User: My target is a bacterial hydrogenase maturation protease: MRERAMGPIRAPRLLAIGIGNIYRSDDAAGVIAARRLRQAGIDPSLVVEHSGEGASLMEVWKGADAVILIDAVSSGRPPGEVLRLEPINTPLPTQMFQSSSHAFSIPHAIEMARALGQLPARLIVFGIEGSNFHAGTELSREVSAAMPGLVQSVIKEINRLQFASGEGE

The starting design is an 81-residue minibinder: SLSKEEFEEKFLKLIKDFTEEDIDEYIEIYEKANGDPKKFRELLKENPLFGEFVEDLDEEFIKILMKFGAIFAKIRREERQ

Co-folded model of the target and the binder:
Amino acid sequence: MRERAMGPIRAPRLLAIGIGNIYRSDDAAGVIAARRLRQAGIDPSLVVEHSGEGASLMEVWKGADAVILIDAVSSGRPPGEVLRLEPINTPLPTQMFQSSSHAFSIPHAIEMARALGQLPARLIVFGIEGSNFHAGTELSREVSAAMPGLVQSVIKEINRLQFASGEGE
Amino acid sequence: SLSKEEFEEKFLKLIKDFTEEDIDEYIEIYEKANGDPKKFRELLKENPLFGEFVEDLDEEFIKILMKFGAIFAKIRREERQ
């Protein structure tokens, strides 16, 4: 037996979900980050690209033990600034996610999943402050410059979540 | 009667295409019910958008729908700040 016994200890079901629209400039940041995670060797089955529509997002994360969401935000901070939020205990600041074209979006999905008992045990949101959300296929300079650091932070979180179930590093 | 899983699937299908106006209307119904599950069900049954969905729901699920109304109202209020 690898760890003495196969009992109830199992690897967590982890998802990293990159959210955005690749045709809306900085709104592509979450999707581009997800693609960079795959390029960095993260298991493709852990990585999802998603529009941010809340009902389908709840279906995607159903059954996951841990979820990392990656999304562009607009909160008045300097463009390219990366935020890490853990909304299990504290609701998201909903105003920073108002760029979505979906009436039912990420804040709704989180609170409804909480009410249904479907919220993952760990939920981490990485926000990257965007400056341009108009039509376009390129990231702004600031968001593009911040992308490697964002991706590295997400990789670190993935590793931390996987080691937590193993009780080691 | 519906299982919790069946309820969740049907509700998520219903709200997938909600407009901002549909959410506002849901919030108005929630507020008019003033915490009374019976009144909430009655108001939802009268509404063309929600009527068939709520017709056969147990009261347990009506209380869940009221909780969703509170969530929508809270988020909409925060968005206006």
């Amino acid at each position: 037996m690898r760890e003495r016994a196969m009992g109830p200890i199992r690897a967590p079901r982890l998802l990293a979900i990159g959210i955005g629209n690749i045709y809306r400039s900085d709104d592509a940041a979450g999707v581009i980050a997800a693609r960079r995670l795959r390029q960095a060797g993260i298991d493709p089955s852990l990585v999802v690209e998603h529009s941010g529509e809340g009902a389908s997002l709840m279906e995607v994360w159903k059954g996951a033990d841990a979820v990392i969401l990656i999304d562009a935000v607009s909160s008045g901070r300097p463009p390219g600034e990366v935020l890490r939020l853990e909304p299990i205990n504290t609701p998201l600041p909903t105003q920073m996610f108002q760029s979505s074209s979906h009436a039912f979006s990420i804040p709704h999905a989180i609170e409804m999943a909480r009410a249904l008992g479907q919220l993952p045990a760990r939920l981490i949101v990485f926000g990257i402050e965007g400056s341009n959300f108009h039509a376009g296929t390129e990231l702004s300079r600031e968001v593009s410059a911040a992308m490697p650091g964002l991706v590295q932070s997400v990789i670190k979180e993935i590793n931390r979540l996987q080691f937590a179930s193993g009780e080691g590093e | 009667s519906l299982s919790k899983e069946e309820f969740e699937e049907k509700f998520l299908k219903l709200i997938k295409d909600f407009t901002e106006e549909d959410i506002d209307e849901y919030i108005e119904i929630y507020e008019k019910a003033n915490g009374d599950p019976k009144k909430f069900r009655e108001l939802l049954k009268e509404n063309p958008l929600f009527g068939e969905f709520v017709e056969d729901l147990d009261e347990e699920f009506i209380k869940i729908l009221m909780k969703f109304g509170a969530i929508f109202a809270k988020i909409r209020r925060e968005e206006r700040q």

How does it sit on the target?

Expert: It leans mainly on helices 1 and 5. From helix 1, Phe11, Leu12 and Ile15 cover the target's Ala55, Met58, Phe104 and Met112, while Glu8 meets target Leu116 and Gln118. From helix 5, Phe68, Ile71, Phe72 and Ile75 line a surface running from target Leu116 past Met112 and His108 to Thr94. Glu20 and Ile23 in helix 2 rest against target Ala103. All structures and binding effects here are computed, not measured, and may be mistaken.

User: What is the expected binding outcome of Lys4 to Leu?

Expert: Likely comparable to the starting design. In helix 1, Lys4 only grazes target Leu116, and leucine does little more, brushing Leu116 and Gln118. Binder Ile15 also loses contact with target Met112. Position 4 seems too peripheral for a hydrophobic side chain to pay off. The starting design remains the parent, meaning the best design so far, on which the next variant is built.

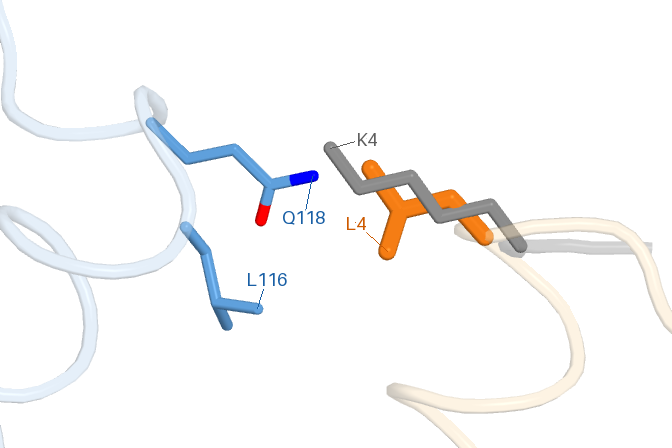
Lys4 to Leu, with the old side chain gray, the new one orange, and target Leu116 and Gln118 blue. In every panel, a dashed line is a polar contact in that particular model; the text goes by what most predictions agree on, which may be fewer bonds.

User: Is the interaction likely to be reinforced by Phe72 to Gln?

Expert: No, it is likely to be severely undermined. Phe72 in helix 5 nestles against target Phe104, His108 and Met112. With glutamine, the binder cannot be placed reliably, so there are no new contacts to read. A smaller, polar amide presumably cannot replace the ring on this largely hydrophobic patch. Phe72 stays.

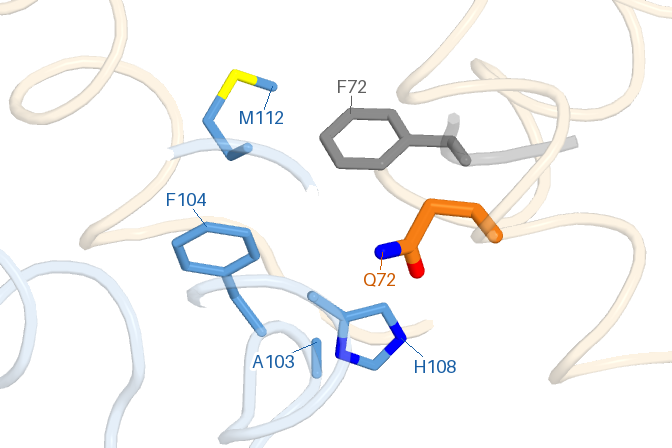
Phe72 to Gln, beside target Ala103, Phe104, His108 and Met112.

User: I need a binder at least as good as the parent. Does Ile75 to Leu clear that bar?

Expert: Yes, and it is predicted to surpass it. Ile75 in helix 5 touches target Thr94, Pro107 and His108. Leucine keeps Thr94 and His108 but not Pro107, and binder Ile71 loses target Met112, so the contacts do not explain the gain. Leucine branches farther from the backbone and generally suits helices better, which may help. This variant becomes the parent.

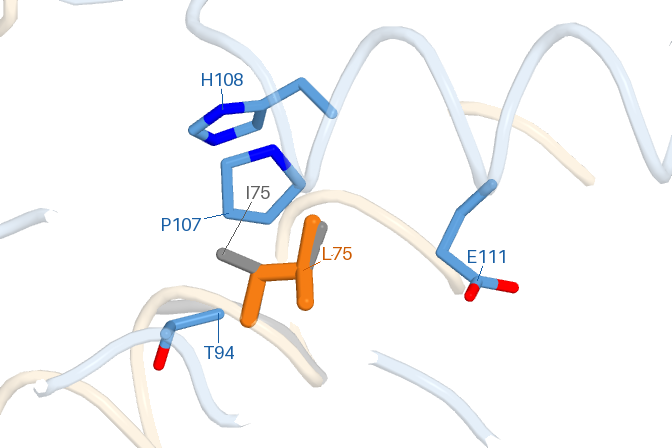
Ile75 to Leu, among target Thr94, Pro107, His108 and Glu111.

User: What should I expect from Leu75 back to Ile, together with Glu78 to Gln?

Expert: Binding is expected to be impaired relative to the parent. Isoleucine regains target Pro107 alongside Thr94 and His108. A turn along helix 5, Glu78's backbone hydrogen bond with target Gln95 gives way to a hydrogen bond from Gln78 to target Thr94. Undoing the favorable leucine plausibly contributes, but the glutamine's own effect is not isolated. The parent keeps Leu75 and Glu78.

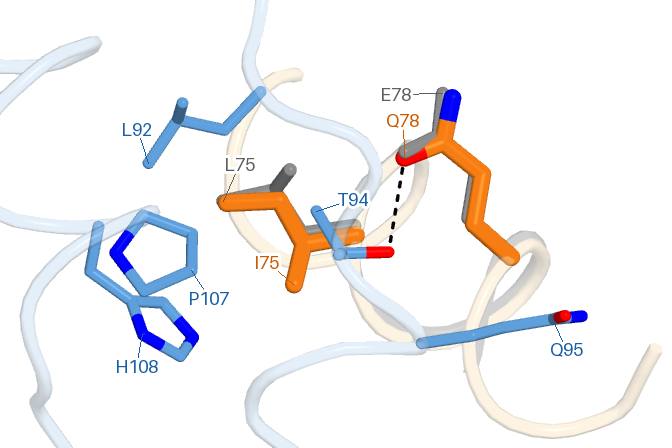
Leu75 to Ile and Glu78 to Gln, near target Thr94, Gln95, Pro107 and His108.

User: Would Phe68 to Leu reinforce the interaction?

Expert: No, it is predicted to weaken it greatly. Phe68 in helix 5 spans target Met112 and Leu116, whereas leucine reaches only Met112. Binder Lys4 and Phe7 pick up Leu116, but binder Phe72 loses Met112, and Glu78 loses its bond with target Gln95. Hydrophobicity alone appears insufficient without the ring's reach, so Phe68 is retained.

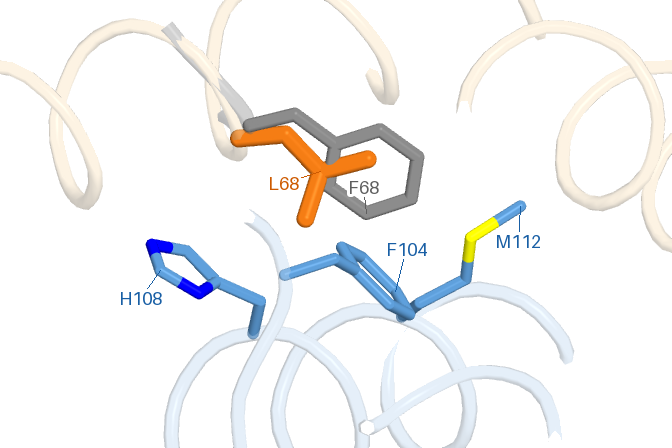
Phe68 to Leu, with the old binder laid onto the new pose beside target Phe104, His108 and Met112.

User: Does the Glu46 to Lys variant at least match the parent?

Expert: No, it is expected to fall far short. Position 46 lies in helix 3, where neither side chain makes lasting contact with the target. Binder Ile15 loses target Met112, but that hardly explains so large a drop. Reversing the charge might disturb the binder's own fold, though this is conjecture. Glu46 stays.

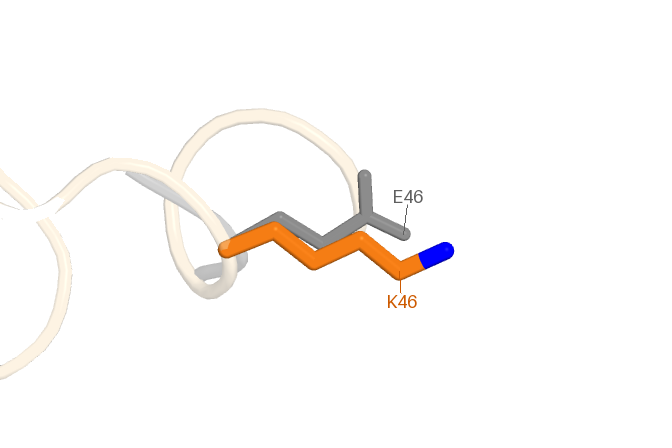
Glu46 to Lys, with no target residue close enough to be drawn.

User: How is binding expected to change with Ile23 to Val?

Expert: It is predicted to be much weaker than the parent's. Ile23 in helix 2 sits against target Ala103, which the shorter valine scarcely reaches, and binder Glu78 loses its backbone hydrogen bond with target Gln95. Side-chain length seems to matter for meeting the target loop that holds Ala103. Valine is not carried forward.

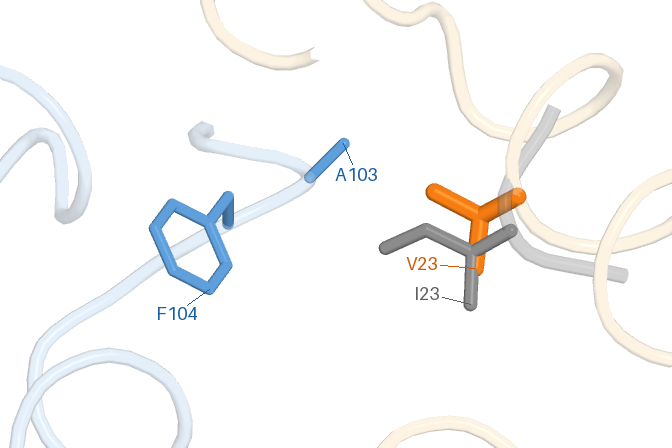
Ile23 to Val, beside target Ala103 and Phe104.

User: Is the interaction likely to be reinforced by Glu20 to Tyr plus Lys74 to Arg?

Expert: Yes, it is predicted to be stronger. In helix 2, tyrosine rests on target Ala103, as glutamate does. In helix 5, Lys74 merely skims target Pro91, while arginine forms a salt bridge with target Glu111. Both the charge pair and the broad aromatic surface could help, but the substitutions arrive together, so neither can take the credit. Both are carried forward, giving a parent with Tyr20, Arg74 and Leu75.

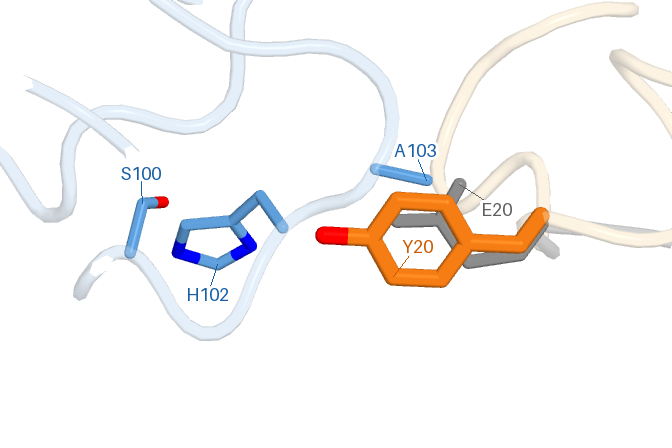
Glu20 to Tyr, near target Ser100, His102 and Ala103.

User: Does Ile23 to Lys clear the bar set by this parent?

Expert: Yes, it is predicted to exceed it. Lysine keeps isoleucine's contact with target Ala103, extends to Phe104, and hydrogen bonds to the Ala103 backbone. Binder Tyr20 now lies against target His102 and bonds to its backbone, while binder Leu75 gains target Pro107. A long carbon chain with a polar tip seems to suit this loop, consistent with valine being too short. Lys23 joins the parent.

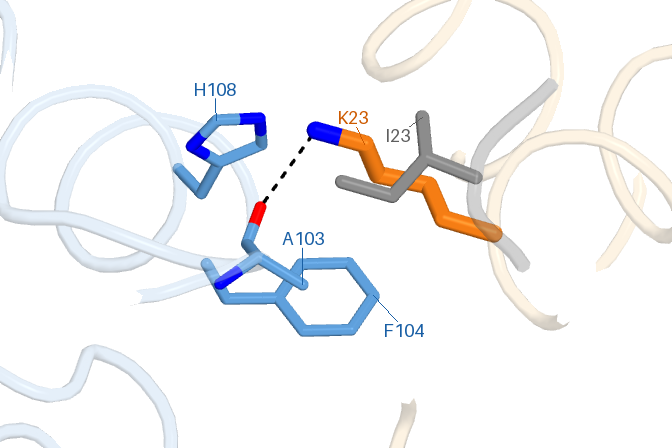
Ile23 to Lys, beside target Ala103, Phe104 and His108.

User: What is the expected outcome of Glu8 to Lys?

Expert: Predicted binding is comparable to the parent's. In helix 1, both side chains touch target Leu116 and hydrogen bond to Gln118, and lysine also leans on Gln118. Gains elsewhere, including a salt bridge from binder Glu9 to target Lys62, come with losses, including binder Ile15's contacts with target Ala55 and Met112. Hydrogen bonding may matter more here than the sign of the charge. Glu8 stays.

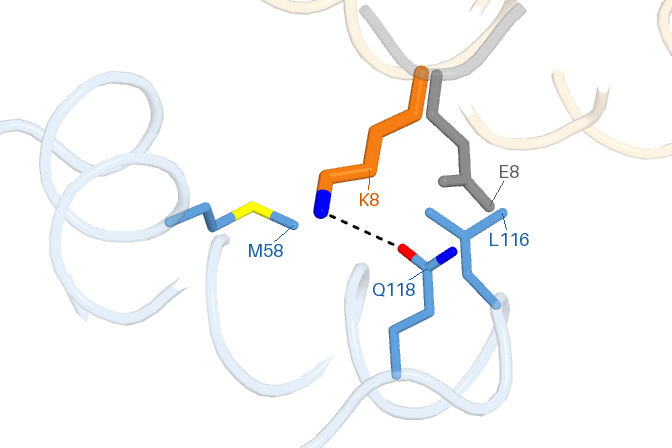
Glu8 to Lys, near target Met58, Leu116 and Gln118.

User: Is Tyr20 to Asp likely to strengthen the interaction?

Expert: No, it is expected to weaken it. Tyr20 covers target His102 and Ala103 and bonds to the His102 backbone. Aspartate only brushes them and loses that bond, probably because it is too short. A new contact between binder Lys16 and target Ser56 apparently does not compensate, and Tyr20 is kept.

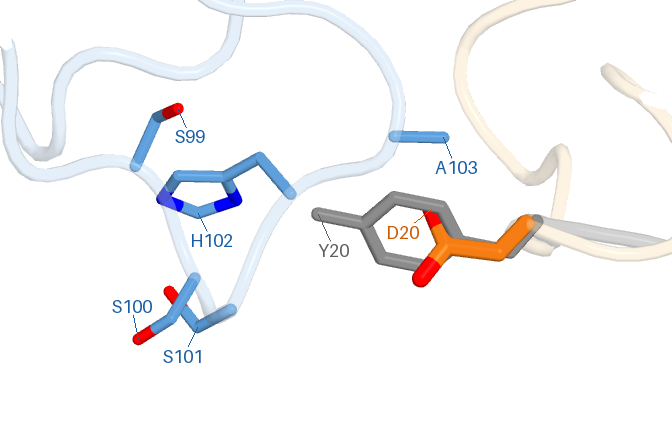
Tyr20 to Asp, beside target Ser99, Ser100, Ser101, His102 and Ala103.

User: Is the Glu8 to Phe variant at least as good as the parent?

Expert: No, it is predicted to fall well below it. The ring keeps target Leu116 and adds Met58, but cannot hydrogen bond to Gln118. Binder Ile15 loses target Ala55 and Met112, although that also happens with the tolerated lysine. The missing polar bond or the ring's bulk is therefore a more plausible cause. The parent is unchanged.

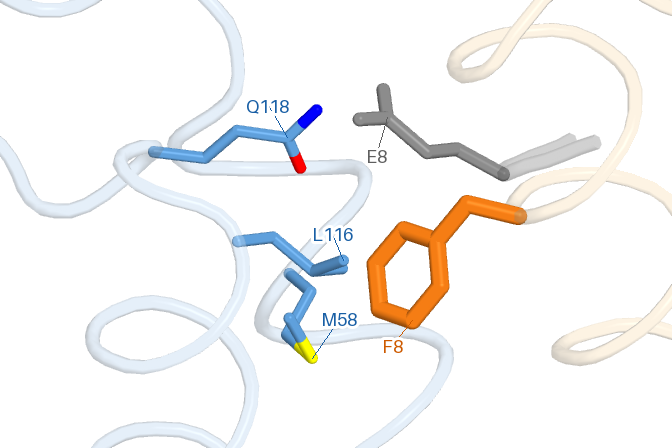
Glu8 to Phe, near target Met58, Leu116 and Gln118.

User: How should Phe68 to Val compare with the parent?

Expert: Predicted binding is greatly impaired. Valine holds target Met112 but gives up Leu116, and binder Gln81 loses a backbone hydrogen bond with target Gln95. As with leucine, a smaller aliphatic side chain seems unable to bridge the patch. Phe68 remains.

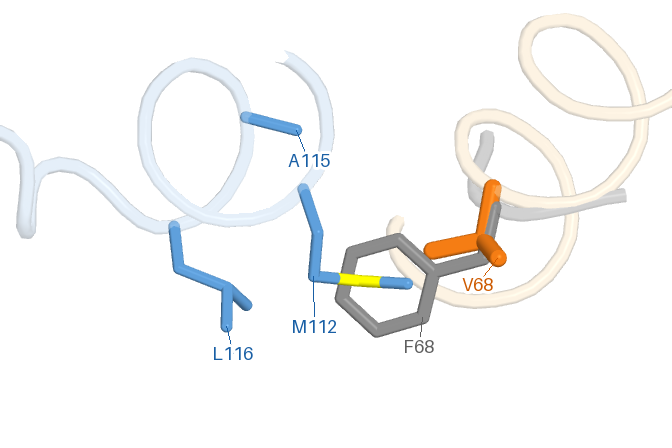
Phe68 to Val, beside target Met112, Ala115 and Leu116.

User: Would Phe11 to Met together with Phe68 to Asp reinforce the interaction?

Expert: No, they are expected to undermine it heavily. In the parent, both rings meet target Met112, from helices 1 and 5, and Phe68 also covers Leu116. The variant has no reliable modelled placement. A carboxylate facing this hydrophobic patch is probably costly, but the methionine's share cannot be separated. Neither substitution is kept.

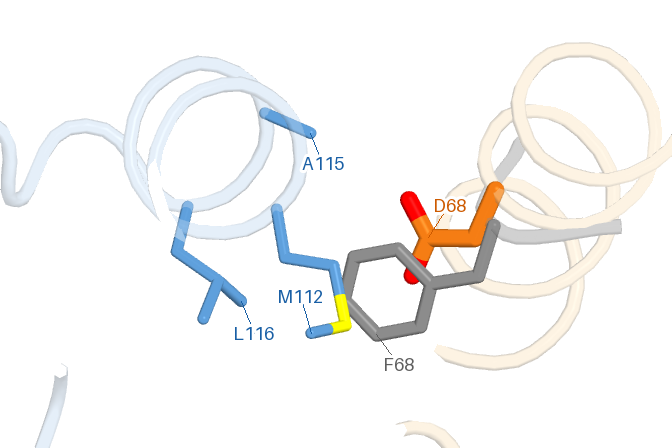
Phe68 to Asp, with the variant laid onto the parent's pose beside target Met112, Ala115 and Leu116.

User: Does Leu75 to His meet the parent's standard?

Expert: No, it is predicted to miss by a wide margin. Histidine keeps leucine's contacts with target Thr94, Pro107 and His108, adds Glu111, and hydrogen bonds to His108. Elsewhere, binder Ile15 loses target Met112, and binder Gln81 its bond with target Gln95. The local contacts do not explain the drop, though burying a polar ring may cost more than it returns. Leu75 stays.

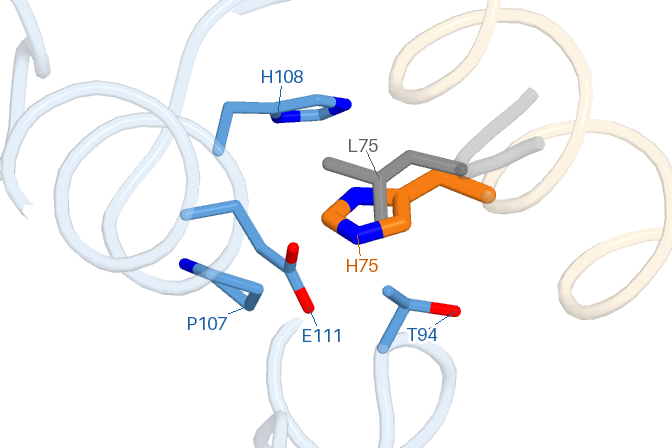
Leu75 to His, among target Thr94, Pro107, His108 and Glu111.

User: Which design is best overall?

Expert: The one combining Glu20 to Tyr, Ile23 to Lys, Lys74 to Arg and Ile75 to Leu. It is predicted to bind far better than the start, with a confidently modelled interface. Its sequence is: SLSKEEFEEKFLKLIKDFTYEDKDEYIEIYEKANGDPKKFRELLKENPLFGEFVEDLDEEFIKILMKFGAIFARLRREERQ

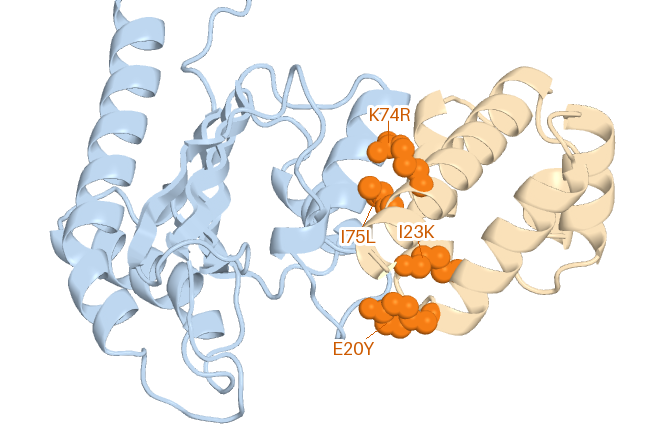
The final complex, with the target pale blue, the binder pale orange, and side chains that differ from the start as orange spheres.

User: What does this target want from a binder?

Expert: The predictions favor a hydrophobic center, with binder Phe68 and Phe72, flanked by Phe11 and Ile15, covering target Phe104, Met112 and Leu116. Position 75 does best with leucine. Around that center, they favor long side chains with polar tips: Tyr20 and Lys23 reaching the target backbone at His102 and Ala103, and glutamate or lysine at position 8 bonding to target Gln118. Binder Arg74 pairs with target Glu111, though its separate benefit is unknown.

They disfavor smaller or polar replacements for Phe68 and Phe72, short side chains at 20 and 23, phenylalanine at 8 and histidine at 75. Lysine at 46 also fares poorly despite lying off the interface, and added contacts alone do not assure better predicted binding.